Client: How does a binder grip helices where small hydrophobic side chains lie among histidines and charged groups, next to loops bearing arginine and aromatic rings?

Consultant: It must cover the greasy surface while giving polar groups partners. The target here is a putative pterin-4-alpha-carbinolamine dehydratase from Actinomycetes. Every structure and binding change I describe comes from a computational model, not from measurement.

Client: The target sequence is: MRTVPVPLSDSEIERRLRELPSWSRVDDEITKTFSIRYHGGVALIVHVADVERRIGHYADIDLRWDSIRFGITTHDAGHRITAADFDPGSVDIDDCAAFYQTDRRS

The starting minibinder is: GLYELFKRKFNQVLADFLRAFPEELPAEELADVQMIFAAHVLTRDLGLSPRDSMRIAGSVFSEMIKEKGNFEIDLEEMFRRVIAKVRELRQ

Predicted structure:
């Protein structure tokens, strides 16, 4: 379809990321990693998948023993970062940090 | 009301999840799971934004863990605190 989101410039990506201090850019993804115990990570995947289904935009998810990483990119724009990757529904799930503030595990 | 709905949906999703893990989780992992599913139910069943849901659940769990000094969560107290914060948000 010809209505795919347009890739953002590097400067526009940087500008939007300034509003999301816990997110960073790695190549053509915006990404965030949480320190979380394994089964909490599994529960978080269930929650995030339900939210993503509703907004129609899905993160890449890496679950490790002690962490989980979300990477957001627009696959049908050739794996480029677009405005859709900054949808509040996607990035708002990162507020788990409030719960883990007193447990500063790496 | 809100309390009975939240309690019922939370207990349902937690029981469904834990059924897949026949051995008990350590208390700290169980608390993580409970916190995430409190946020999940607030979003899915009570209609809060993901951001507000996670902020409420995280705040309640952090306060309760700090007050008690361990990760064993009194679920009835958690339900009361969560719903109090939801009502405060809605006025």
């Amino acid at each position: 379809m010809r209505t795919v989101p347009v890739p953002l410039s590097d400067s526009e990506i940087e500008r939007r990321l300034r509003e999301l201090p816990s997110w960073s850019r790695v190549d053509d993804e915006i990404t965030k990693t949480f320190s979380i115990r394994y089964h909490g990570g599994v529960a978080l995947i269930v929650h995030v998948a339900d939210v993503e289904r509703r907004i129609g935009h899905y993160a890449d998810i890496d679950l490790r023993w002690d962490s989980i990483r979300f990477g957001i990119t627009t696959h049908d724009a050739g794996h480029r970062i677009t405005a859709a990757d900054f949808d509040p529904g996607s990035v708002d799930i990162d507020d788990c940090a409030a719960f883990y503030q007193t447990d500063r595990r790496s | 009301g809100l309390y009975e709905l939240f309690k019922r949906k939370f207990n349902q999703v937690l029981a469904d999840f834990l059924r897949a893990f026949p051995e008990e989780l350590p208390a700290e992992e169980l608390a993580d799971v409970q916190m995430i599913f409190a946020a999940h139910v607030l979003t899915r069943d009570l209609g809060l934004s993901p951001r507000d849901s996670m902020r409420i659940a995280g705040s309640v769990f952090s306060e309760m863990i700090k007050e008690k000094g361990n990760f064993e969560i009194d679920l009835e107290e958690m339900f009361r605190r969560v719903i109090a914060k939801v009502r405060e948000l809605r006025q």

Each trial alters the template, the best design so far. What comes of threonine in place of Ile36 in binder helix 2, with valine in place of Pro50 and lysine in place of Arg51 in helix 3?

Consultant: Computed binding goes up, and this becomes the template. Thr36 still touches the target's Ala43 and Leu44, and its hydrogen bond to the target's Tyr100 replaces one from binder Asp32. Val50 adds contact with the target's Asp92, while Lys51 gives up arginine's salt bridges. Threonine plausibly suits a partly polar patch, but no mutation is isolated.

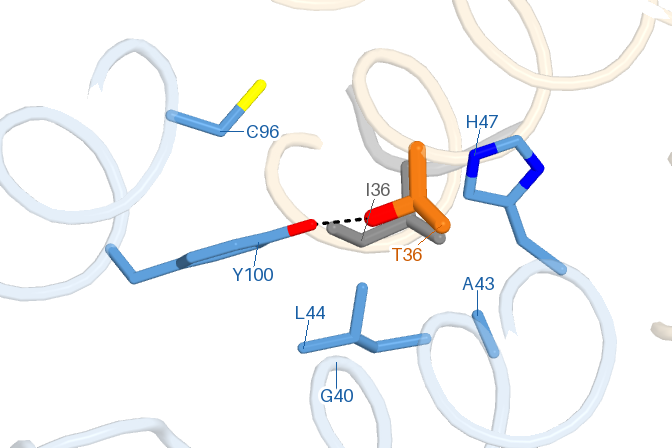
Threonine in place of Ile36 near the target's Ala43, Leu44 and Tyr100, with the old side chain gray, the new orange and target residues blue. These views use one predicted model apiece and draw its polar contacts as dashes; the text follows the consensus of the predictions, so the two can differ.

Client: And phenylalanine in place of Asp32, in helix 2?

Consultant: It is predicted to bind much worse. The ring reaches the target's Ile36, Gly40, Phe99 and Tyr100, but the salt bridge to its Arg37 disappears. Extra packing apparently cannot replace that charge pair.

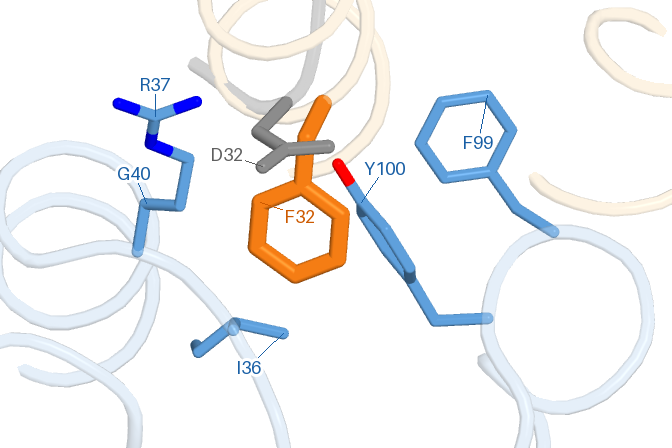
Phenylalanine in place of Asp32, with the target's Arg37, Phe99 and Tyr100.

Client: What about leucine in place of Glu29, leucine in place of Phe37 and methionine in place of Lys51?

Consultant: Computed binding falls sharply, and no reliable pose emerges. In the template's helix 2, Glu29 hydrogen-bonds to the target's His39, which leucine's side chain cannot do, and Phe37 covers its Ala43 and Val46. Lys51 meets its Asp92. Any of these mutations could be responsible.

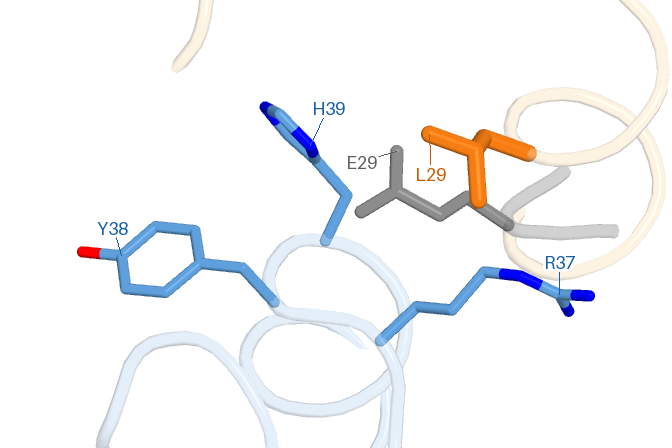
Leucine in place of Glu29, with the target's Arg37, Tyr38 and His39.

Client: Glycine in place of Met35, in helix 2?

Consultant: That is predicted to impair binding greatly. Methionine lies against the target's Cys96, Phe99 and Tyr100; glycine only grazes Phe99. Lost packing and a floppier helix are both plausible causes.

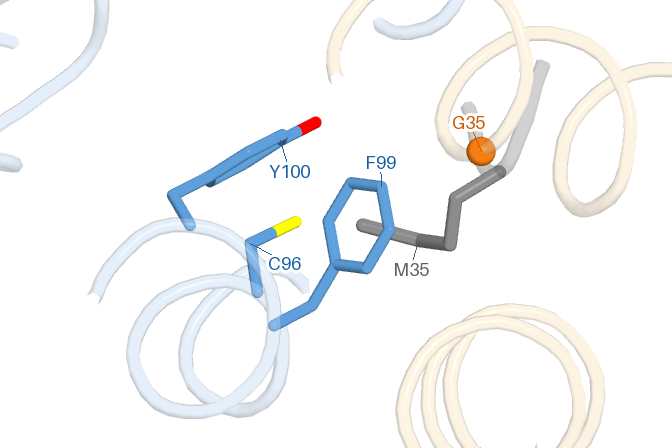
Glycine in place of Met35, with the target's Cys96, Phe99 and Tyr100.

Client: How does helix 2 take alanine in place of Glu28 with methionine in place of Val33?

Consultant: The pair is predicted to bind far more weakly. Ala28 still touches the target's Arg37, and Met33 keeps valine's contact with its His39 but loses Ala43. The pose shifts, pulling binder Phe17, Thr36 and Phe37 off parts of the hydrophobic patch. Methionine may be too long here, though it is not tested alone.

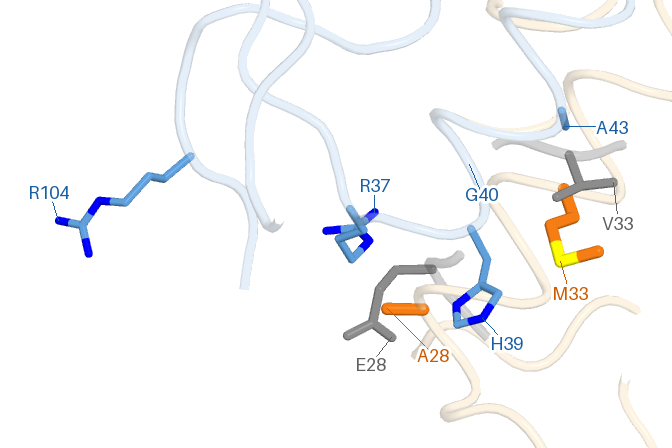
Alanine in place of Glu28 and methionine in place of Val33, with the target's Arg37, His39 and Ala43.

Client: Leucine in place of Phe21, in a binder loop?

Consultant: Computed binding drops steeply. Both side chains touch the target's His39, though binder Glu29 loses a hydrogen bond to the backbone of the target's Tyr38. A flat ring may suit histidine better, but the contacts hardly explain so large a drop.

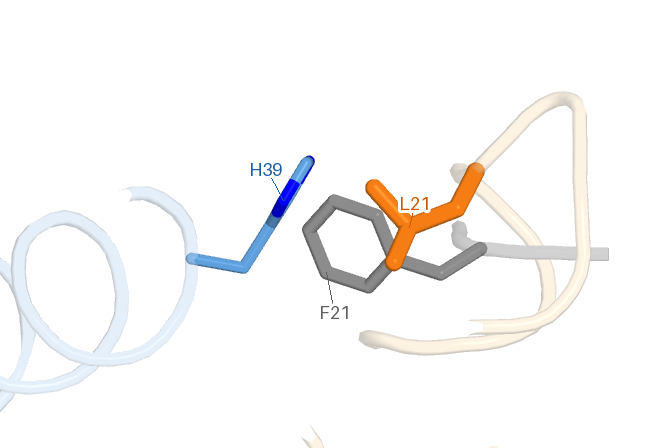
Leucine in place of Phe21, beside the target's His39.

Client: Suppose we take threonine in place of Leu25, threonine in place of His40 and leucine in place of Met54?

Consultant: This is predicted to bind much worse, with no dependable pose. In the template, loop residue Leu25 rests on the target's His39, His40 in helix 2 hydrogen-bonds to its His47, and Met54 in helix 3 touches its Ile93 and Cys96. The threonines may be too short, but blame cannot be assigned.

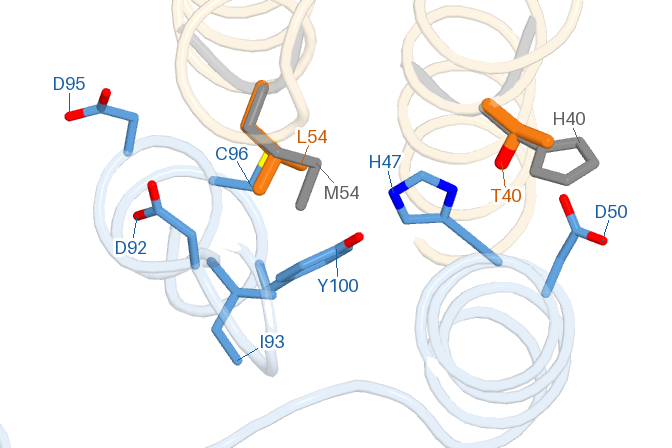
Threonine in place of His40 and leucine in place of Met54, laid onto the template's pose near the target's His47, Ile93 and Cys96.

Client: Tyrosine in place of Phe61, in helix 3?

Consultant: It is predicted to impair binding. Either ring meets the target's Phe99, while binder Glu29 again loses its bond to the target's Tyr38. The added hydroxyl may be unwelcome in greasy surroundings.

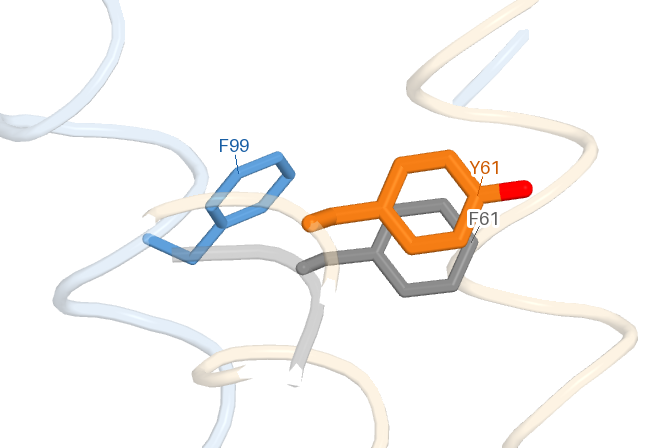
Tyrosine in place of Phe61, beside the target's Phe99.

Client: And tyrosine in place of Phe61 together with glutamine in place of Arg44, in helix 2?

Consultant: Computed binding again goes down against the template. Arginine lies against the target's Arg54, whereas neutral glutamine hydrogen-bonds to both its Asp50 and Arg54. However, Tyr61 makes no consistent target contact, and the new bonds do not rescue the design.

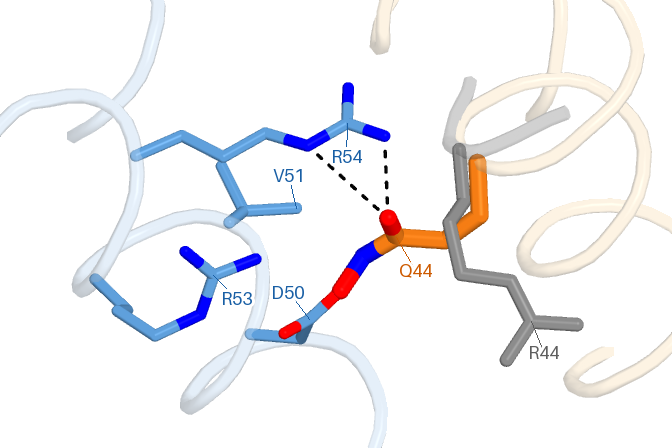
Glutamine in place of Arg44, with the target's Asp50 and Arg54.

Client: Methionine in place of Glu28?

Consultant: Predicted binding is essentially unchanged, so the template stays. Methionine rests against the target's Arg37 as glutamate does, suggesting that this position needs no negative charge.

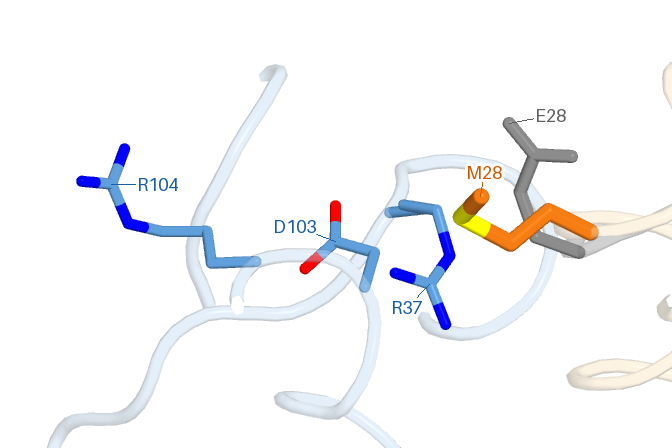
Methionine in place of Glu28, with the target's Arg37, Asp103 and Arg104.

Client: What of valine in place of Glu28, with tryptophan in place of Phe71 in a binder loop?

Consultant: The pair is predicted to bind more tightly, and both carry forward. Val28 keeps contact with the target's Arg37. Phe71 only brushes that arginine, whereas the larger Trp71 reaches the target's Phe99 and Thr102. That reach may help, but neither mutation is tested alone.

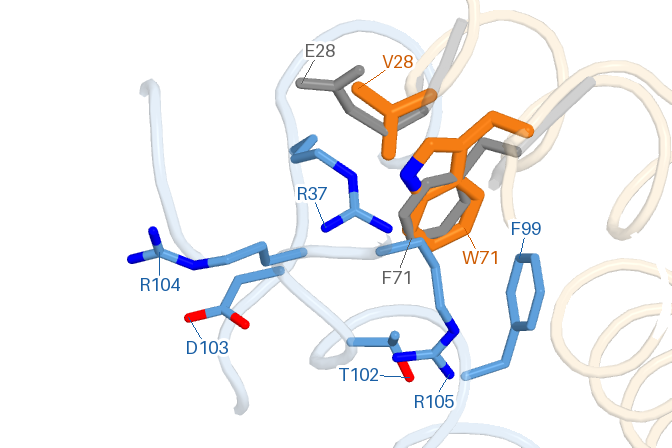
Valine in place of Glu28 and tryptophan in place of Phe71, with the target's Arg37, Phe99 and Thr102.

Client: Serine in place of Met54?

Consultant: It is predicted to improve binding greatly and joins the template. Methionine touches the target's His47, Ile93 and Cys96; serine instead hydrogen-bonds to the backbone of its Asp95 and meets Phe99. Binder Ala39 also gains contact with Phe99, and Val50 with Asp95, although Met35 loses Cys96 and Tyr100. A small polar side chain probably lets helix 3 settle more favorably.

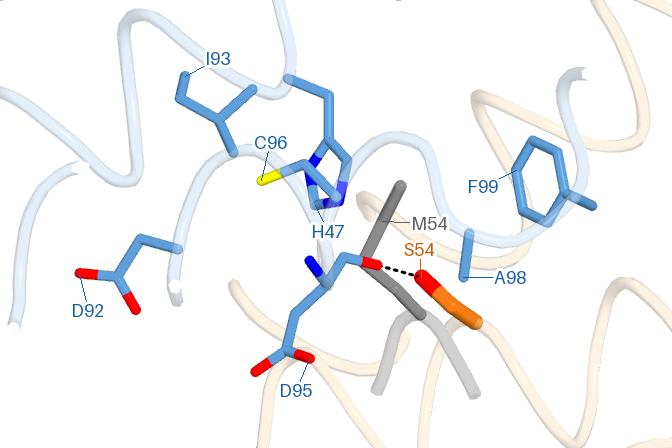
Serine in place of Met54, with the target's Asp95, Cys96 and Phe99.

Client: How about isoleucine in place of Phe17 in helix 1, serine in place of Asp32 and leucine in place of Lys51?

Consultant: Computed binding goes far down. Phe17 spans the target's His39, Val42 and Ala43, while isoleucine reaches only Val42. Ser32 trades the salt bridge with the target's Arg37 for a backbone hydrogen bond to its Tyr100. Leu51 touches its Asp95, as lysine does, but without a complementary charge. Each could contribute.

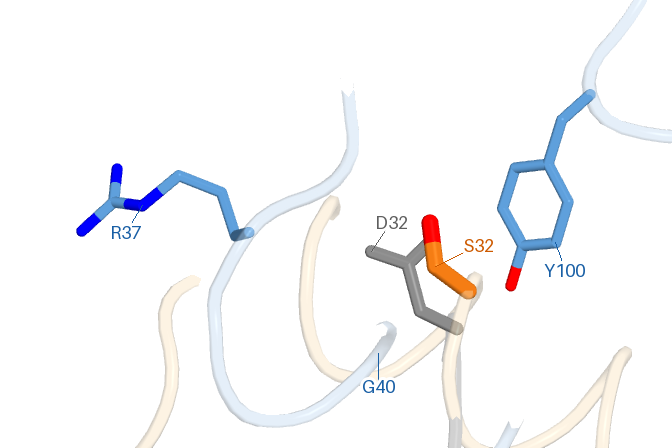
Serine in place of Asp32, with the target's Arg37, Gly40 and Tyr100.

Client: Lysine in place of Met35?

Consultant: It is predicted to bind about as well, and Met35 stays. Both touch the target's Phe99, so lysine's long hydrocarbon stem seems to supply packing that glycine cannot.

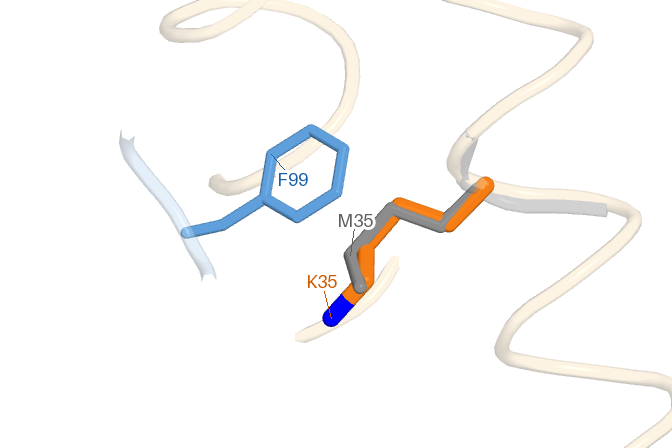
Lysine in place of Met35, beside the target's Phe99.

Client: Threonine in place of Asp32 with histidine in place of Met35?

Consultant: This is predicted to bind more weakly. His35 maintains contact with the target's Phe99, but Thr32 exchanges the Arg37 salt bridge for packing against the target's Ile36 and Tyr100. Losing the bridge is the likelier cause, given the phenylalanine trial there.

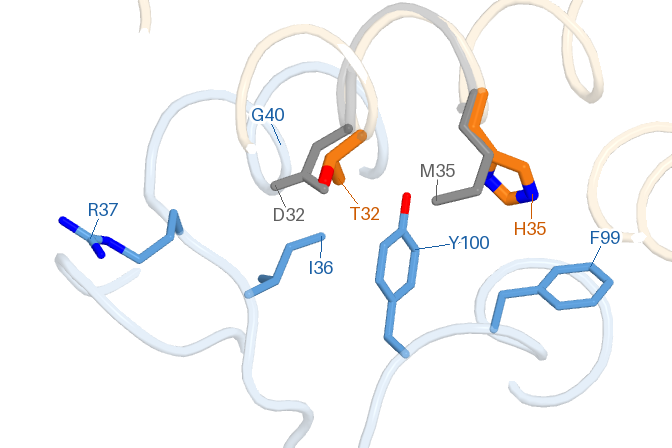
Threonine in place of Asp32 and histidine in place of Met35, with the target's Arg37, Phe99 and Tyr100.

Client: Serine in place of Ala39, in helix 2?

Consultant: Computed binding holds about level, so Ala39 remains. Either small side chain touches the target's Phe99, and the hydroxyl brings no evident benefit.

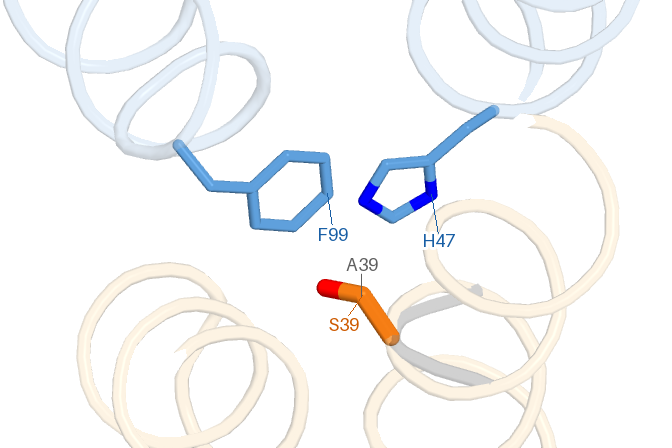
Serine in place of Ala39, with the target's His47 and Phe99.

Client: Which design comes out best overall?

Consultant: The template carrying Val28, Thr36, Val50, Lys51, Ser54 and Trp71, which is predicted to bind far better than the start. Its sequence is: GLYELFKRKFNQVLADFLRAFPEELPAVELADVQMTFAAHVLTRDLGLSVKDSSRIAGSVFSEMIKEKGNWEIDLEEMFRRVIAKVRELRQ

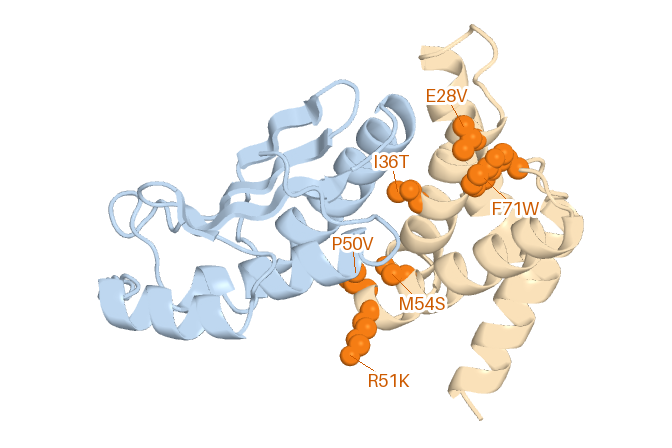
The final complex, with the target pale blue, the binder pale orange and side chains that differ from the start as orange spheres.

Client: So what does this target want from a binder?

Consultant: The predictions most clearly favor small, polar Ser54 by the backbone of the target's Asp95, acidic Asp32 against its Arg37, and aromatic Phe21 on its His39. Around the target's Phe99, they favor phenylalanine over tyrosine at binder position 61 and a long side chain at 35.

With less certainty, since these change only in combinations, they favor binder Phe17, Val33, Thr36 and Phe37 over the hydrophobic patch around the target's Ala43, with Glu29 and His40 hydrogen-bonding to its His39 and His47. Binder position 28 tolerates uncharged residues, and 39 accepts alanine or serine.

The predictions argue against glycine at binder position 35, against replacing the rings near the target's His39 with aliphatic side chains, and against trading the Arg37 salt bridge for more packing.